# Side-chain replacements in a minibinder against a DUF1854 protein

The target was a DUF1854 domain-containing protein from Thermoprotei.

Target sequence: MSLQEFIKKLNLVDPKKVQIIYDEKRNALKILVDGVKYYNIVPRKPFPFSRPYFIIFADKEGAEVCAVKDYRELDKDSREALEKMLSRIYFIPLIKKIKKIVYRAGEYVWLVETDRGEREFVARGRKSIQYFPGGRIIIFDKYDNVYELRLDKLDKKSMEYLALIL

Starting binder sequence: MKKYRLAILYAVKDEDEDEYTFGTIVEDVELSSYNRFLVYADSKAQKLEDDYKSEGKKVLVREAVYKEVN

Structure prediction before any mutation:
């Protein structure tokens, strides 16, 4: 199988040949790919942590239509439409600052500032932490909600709190 | 617990070659939530890429998933 045949099997398309409109009435996307229109499309991130810009577009039954390797290459209006839908589907707050971590009754209570606002959550320490390359860390709270942080973006105080758990 | 089937479709080649070989990994896993599955699947794809990269190879990775109700 050639690389071009594999790319077709992945349904990868050139982002510059894709246009996306948010259909507010249906809460879904309309997409135009090489002159072909698709309706009621929902975007999905198969690898939201290691490949955050890779998007698969599918209908509401899950049938895949196409994928883009990096959605940042979309035109401005299409990117904005896509980002509206993605923000409604994926709630993964990015921790910008750890205000405090307090040990309480066998659990750690985190107070953090995120790109989605201030959050407080409870986690069970080291087992709640998953590492990804590039200094990306994923934290599960006790209800399996997910938070992300970047080690190279934390201030010194935040790193001191994090070190208490690591 | 919820059952998930992870399928990773990939293509791999040596950096000094033009030809790809293709593979599929299929794994059934029980996890407590969809969020746990998302992290698990992402981690597995990353490990696959890292392992081949350490062998001097390039890999293209894709995922397919379904959910079974217990």

Nothing here was measured: every structure and every effect on binding is a prediction.

## The binder's strands and helix

Round 1 applied p.Leu9Tyr/p.Gln46Tyr/p.Glu63Val to the starting binder, the first template. Leu9 had grazed target Phe6, Gln46 had rested on target Pro133, and Glu63 had formed a salt bridge with target Arg44. The variant showed improved predicted binding and became the template. Tyr9 packed on target Phe6, Tyr46 on target Ser50 and Pro133, and Val63 on target Phe47. Added nonpolar contact probably outweighed the lost salt bridge.

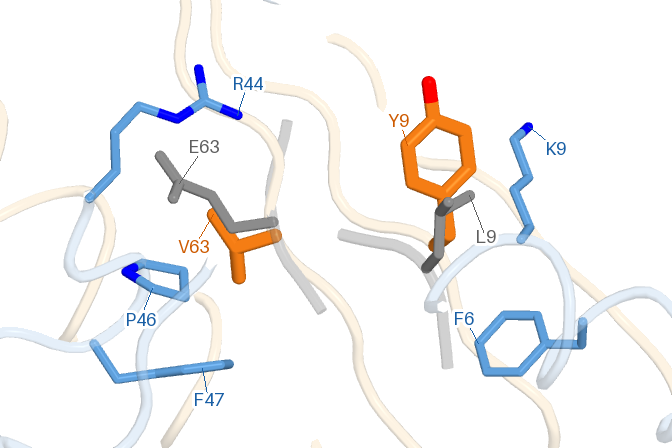
Binder replacements p.Glu63Val and p.Leu9Tyr near target Phe6, Arg44 and Phe47, with old side chains gray, new ones orange and target residues blue. Only one of the repeated predictions is pictured each time, with dashes for its possible hydrogen bonds; the text goes by what most predictions agree on, which may be fewer bonds.

Round 2 introduced p.Arg36Val/p.Leu60Gln/p.Val63Ala. Helix residue Arg36 had lain on target Phe140 and paired with target Asp144, while third-strand Leu60 had brushed target Phe6 and Val63 had met target Phe47. This binder was predicted to underperform the template greatly. No reliable complex emerged, perhaps because a charge pair and nonpolar surface were removed together.

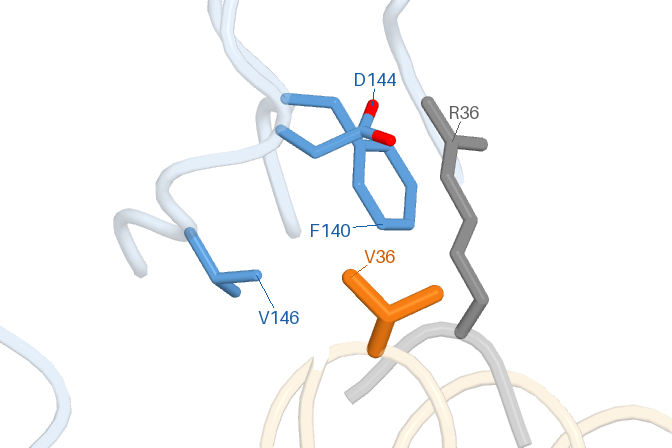
Binder p.Arg36Val beside target Phe140, Asp144 and Val146.

Round 3 tested p.Tyr20Val/p.Phe22Asn/p.Asp42Gln. Tyr20 had contacted target Leu3, and Phe22 target Ser2, Leu3 and Phe6. Asp42 had nestled against the target's Phe47–Ser50 loop and Phe132, hydrogen-bonding to Ser50 and the loop backbone. Carrying these replacements, the binder was severely impaired in computed binding. Its placement was uncertain; losing either the rings or the loop-binding carboxylate could have been responsible.

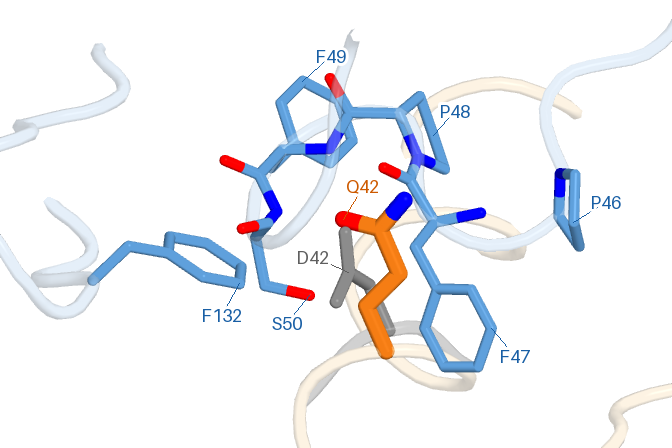
Binder p.Asp42Gln, overlaid on the template's pose, near target Phe47, Phe49 and Ser50.

Round 4 combined p.Arg36Ala/p.Val39Phe/p.Arg62Phe. Arg36 had engaged target Phe140 and Asp144, and Val39 target Phe49, Gln130, Phe132 and Phe140. Arg62 had paired with target Glu64, close to target Lys9 and Leu10. The variant showed sharply reduced predicted binding. It lacked a dependable pose, possibly because both arginines' salt bridges were gone.

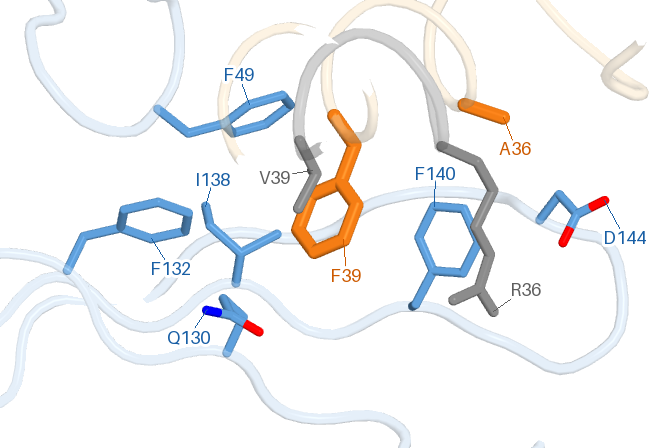
Binder p.Val39Phe and p.Arg36Ala among target Phe49, Phe132, Phe140 and Asp144.

## The first and third strands

Round 5 made the single replacement p.Ala11Lys, where the first-strand alanine had only skimmed target Phe6. The binder bearing it fell far below the template in the predictions. It could not be placed with confidence, and the slight original contact offered no explanation.

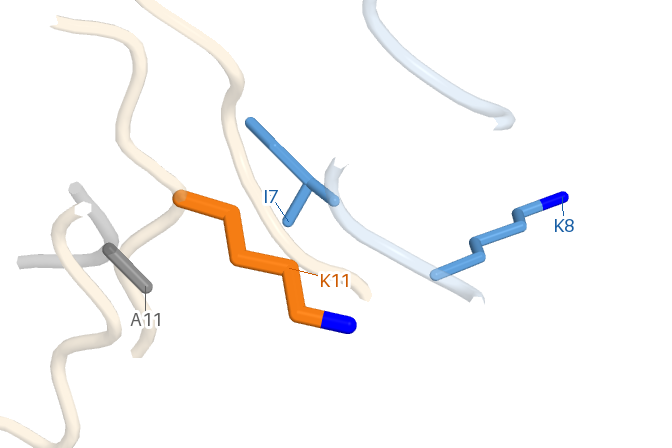
Binder p.Ala11Lys near target Ile7 and Lys8.

Round 6 examined p.Ser43His/p.Glu49Arg/p.Val63Gln. Ser43 had touched target Phe132, Glu49 had paired with target Arg51, and Val63 had packed on target Phe47. Modelled binding was essentially unchanged, and the template was kept. His43 hydrogen-bonded to target Gln130, Arg49 to target Ser50, and Gln63 to target Arg44 and Glu64. These gains may have been offset by repulsion between Arg49 and target Arg51, and by binder Tyr9 leaving target Phe6.

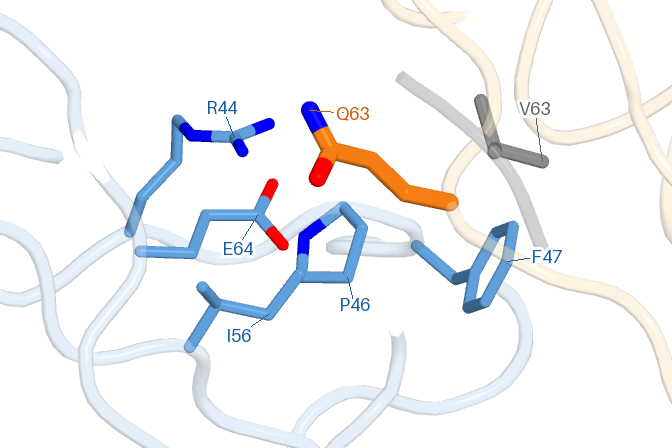
Binder p.Val63Gln among target Arg44, Pro46, Ile56 and Glu64.

Round 7 introduced p.Ala11Lys/p.Ala64Lys/p.Val65Tyr. Apart from Ala11's light touch on target Phe6, these residues had made no steady contact. The variant showed improved predicted binding and became the template. Lys11 packed on target Phe6, Lys64 on target Met1, and Tyr65 hydrogen-bonded to the backbone of target Pro46. Because Lys11 alone had fared poorly, its effect apparently depended on one or both accompanying replacements.

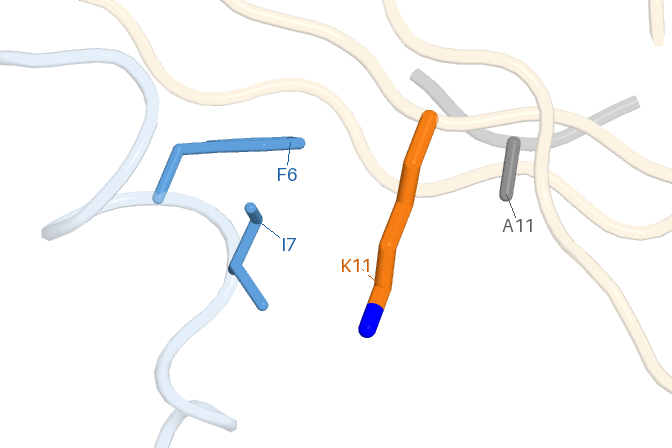
Binder p.Ala11Lys near target Phe6 and Ile7.

Round 8 tested p.Arg62Ser. The arginine had lain against target Met1, Phe6 and Leu10 and formed a salt bridge with target Glu64. This binder outperformed the template computationally and succeeded it. Ser62 hydrogen-bonded to target Glu64, while binder Tyr9 left target Met1 to pack on target Ile7 and bond with the same glutamate. The smaller side chain probably allowed a closer fit while still supplying a polar partner.

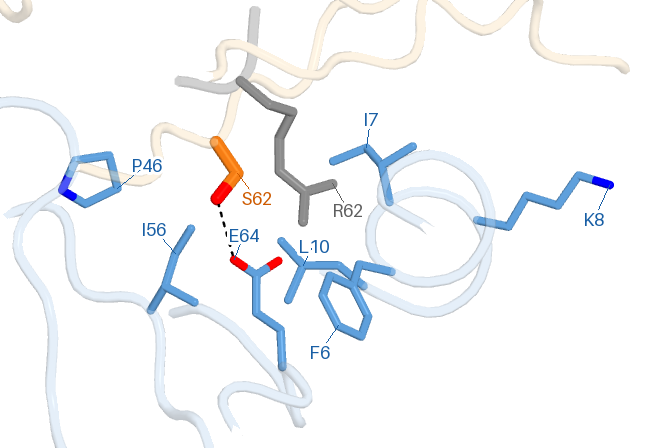
Binder p.Arg62Ser near target Phe6, Leu10 and Glu64.

Round 9 applied p.Phe22Ile/p.Leu60Glu/p.Tyr65Arg. Phe22 had covered target Gln4, Ile7 and Lys8; Leu60 had sat among target Ile7, Leu10, Leu12 and Phe54; and Tyr65 had held target Pro46. With these replacements, the binder was heavily impaired in predicted binding. Ile22 met target Phe6 and Ile7, and Arg65 bonded to the backbone of target Lys45 and Pro46, but Glu60 merely grazed target Phe6. A carboxylate, costly to bury, probably suited the leucine's hydrophobic site poorly.

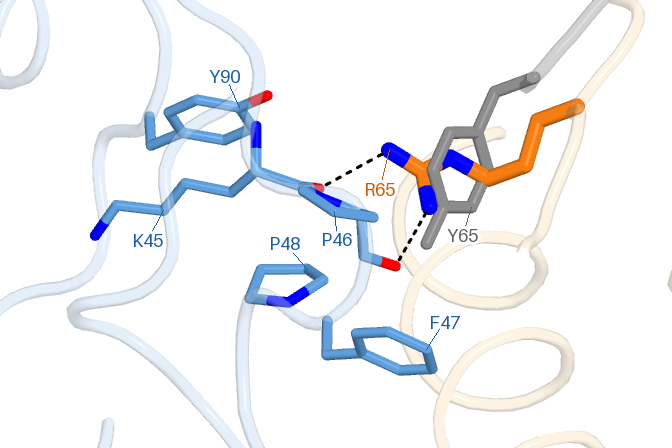
Binder p.Tyr65Arg beside target Lys45, Pro46 and Phe47.

## The helix and its neighbouring strands

Round 10 made the replacement p.Ala45Met, at a helix position that had packed on target Phe47. The variant showed greatly reduced modelled binding. Met45 still touched that ring, but binder Tyr9 lost target Glu64 and binder Lys11 lost its bond to the backbone of target Ile7. The added bulk may have pushed the binder out of register.

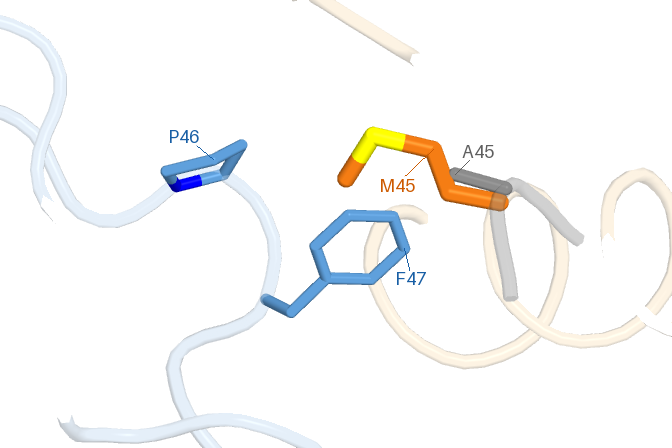
Binder p.Ala45Met beside target Pro46 and Phe47.

Round 11 combined p.Phe22Trp/p.Asp42Val/p.Glu49Val. Phe22 had rested on the target's N-terminal helix, Asp42 had bonded to the target's Phe49–Ser50 backbone, and Glu49 had paired with target Arg51. The binder was predicted to underperform the template by a wide margin. No credible pose was found, plausibly because valine could reproduce neither carboxylate's polar interactions.

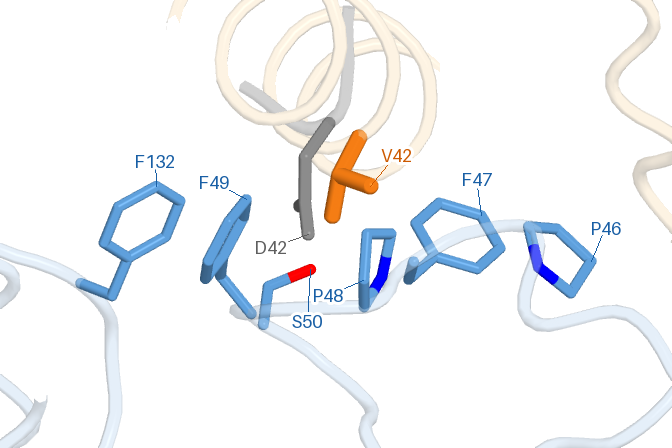
Binder p.Asp42Val, overlaid on the template's pose, near target Phe47, Phe49 and Ser50.

Round 12 introduced p.Tyr46Gln/p.Lys64Ala/p.Tyr65Val. Tyr46 had spanned target Phe47, Ser50, Arg51 and Pro133; Lys64 had touched target Leu3, Phe6 and the Gly62 backbone; and Tyr65 had held target Pro46. Computed binding was severely impaired, with no well-defined complex. Restoring these starting residues probably removed contacts on which the template had come to rely.

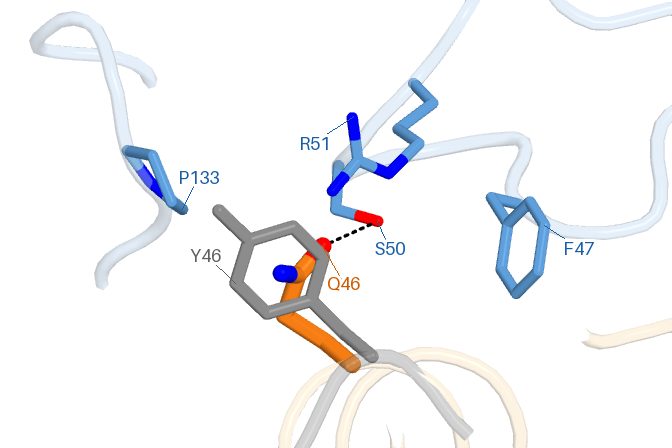
Binder p.Tyr46Gln among target Phe47, Ser50, Arg51 and Pro133.

Round 13 tested p.Arg36Asn/p.Val61Tyr/p.Ser62Leu. Arg36 had engaged target Phe140 and Asp144, Val61 had packed on target Phe47, and Ser62 had bonded to target Glu64. The variant showed much weaker predicted binding. Its position was unresolved, so lost polar partners and crowding by the larger strand residues both remained possible causes.

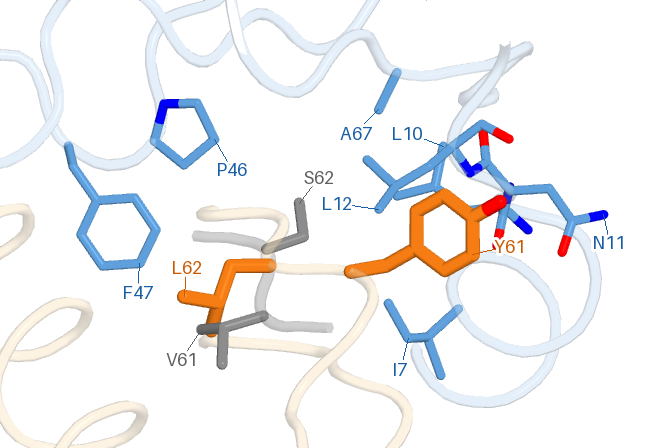
Binder p.Ser62Leu and p.Val61Tyr, overlaid on the template's pose, near target Leu10, Pro46 and Phe47.

Round 14 examined p.Lys11Tyr/p.Tyr46Gln/p.Leu60Asp. Lys11 had hydrogen-bonded to target Asn11 and the backbone of target Ile7 and Leu10. Tyr46 had stretched from target Phe47 to Pro133, and Leu60 had filled the hydrophobic site beside target Phe54. This binder trailed far behind the template in the predictions. Its pose shifted: Tyr11 met target Phe6 and Leu10, Gln46 kept only target Pro133, and Asp60 paired with target Lys69. The new salt bridge apparently could not repay the lost packing and hydrogen bonds.

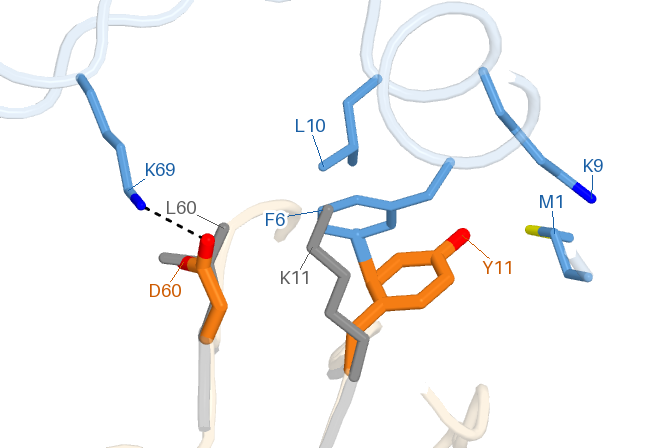
Binder p.Lys11Tyr and p.Leu60Asp near target Phe6, Leu10 and Lys69, with the template overlaid on the new pose.

## The helix against the aromatic patch and loop

Round 15 applied p.Val39Phe/p.Lys58Glu/p.Lys67Pro. Val39 had packed on target Phe49, Gln130, Phe132 and Phe140, whereas neither lysine had made steady contact. Carrying these replacements, the binder was improved in predicted binding and became the template. Phe39 kept the valine's partners, while Glu58 and Pro67 stayed clear of the target. A ring may have filled this aromatic patch more fully, suggesting that round 4 suffered from its other replacements or its different template, although Phe39 was never tested alone.

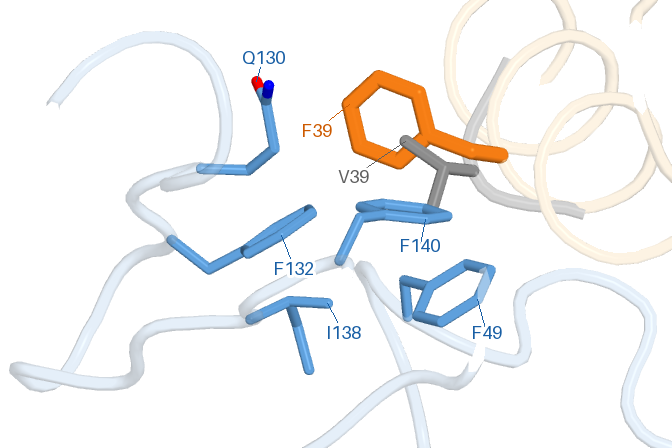
Binder p.Val39Phe among target Phe49, Gln130, Phe132 and Phe140.

Round 16 combined p.Asn35Gly/p.Asp42Leu/p.Val63Glu. Asn35 had touched target Val146 and bonded to the backbone of target Asp144, Asp42 had gripped the target's Phe47–Ser50 loop, and Val63 had packed on target Pro46, its backbone bonded to target Arg44. The variant showed drastically reduced computed binding and no trustworthy pose. Lost hydrogen bonds probably contributed, and glycine may also have loosened the helix.

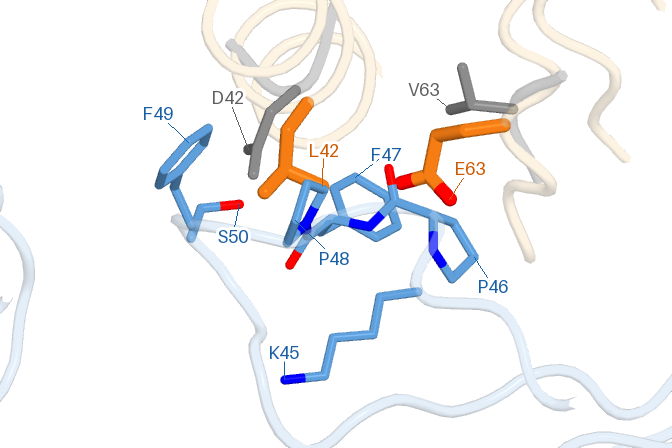
Binder p.Asp42Leu and p.Val63Glu, overlaid on the template's pose, along target Lys45 to Ser50.

Round 17 tested p.Asp42Thr alone. The aspartate had hydrogen-bonded to target Ser50 and the backbone of target Phe49 and Ser50. This binder was predicted to underperform the template greatly, and its placement was unreliable. A carboxylate can accept bonds from neighbouring backbone amides and a hydroxyl at once, which threonine probably could not match. This reading also fitted the glutamine, valine and leucine variants.

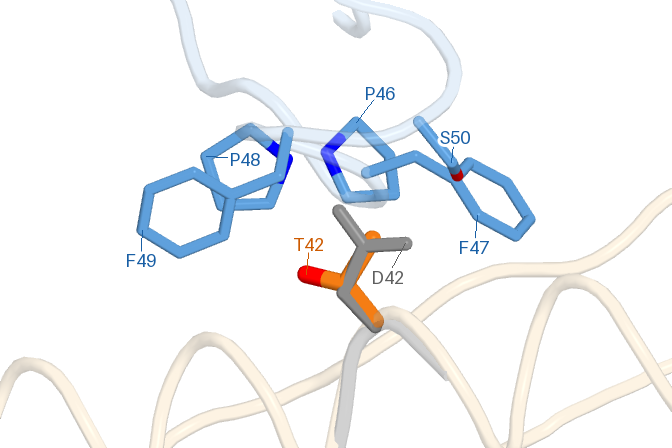
Binder p.Asp42Thr, overlaid on the template's pose, beside target Phe47, Phe49 and Ser50.

## The interface as a whole

The best design came from round 15 and carried the replacements of rounds 1, 7, 8 and 15. It had a confidently modelled interface and was predicted to bind far better than the starting binder.

Final binder sequence: MKKYRLAIYYKVKDEDEDEYTFGTIVEDVELSSYNRFLFYADSKAYKLEDDYKSEGKEVLVSVKYYPEVN

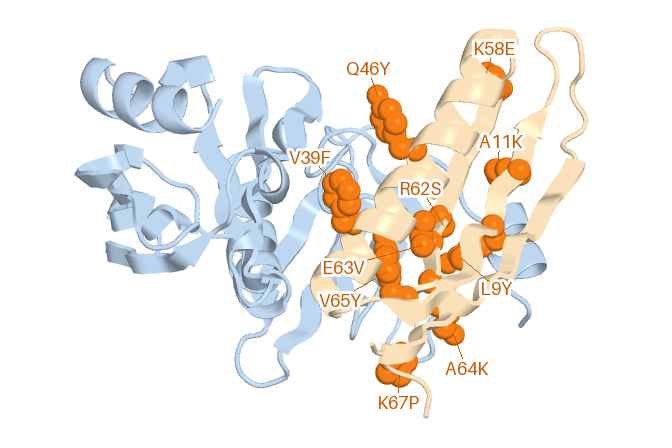
The final complex, with the target pale blue, the binder pale orange and side chains that differ from the start as orange spheres.

On the binder's helix, the predictions favored Asp42 against the target's Phe49–Ser50 backbone and a small Ala45 against target Phe47, both supported by single replacements. Evidence from combined replacements also favored a nonpolar residue at 39, phenylalanine in the best design, for the target's aromatic patch, Arg36 for target Asp144, and Tyr46 over target Phe47, Ser50 and Arg51.

On the strands, they favored a small, polar Ser62 beside Tyr9 at target Glu64, hydrophobic Leu60 and Phe22 against the target's N-terminal region, and Lys11 in company with Lys64 and Tyr65. They argued against replacing Asp42 or enlarging Ala45 and, less directly, against acidic residues at 60, large nonpolar residues at 62 and removal of the positive charge at 36.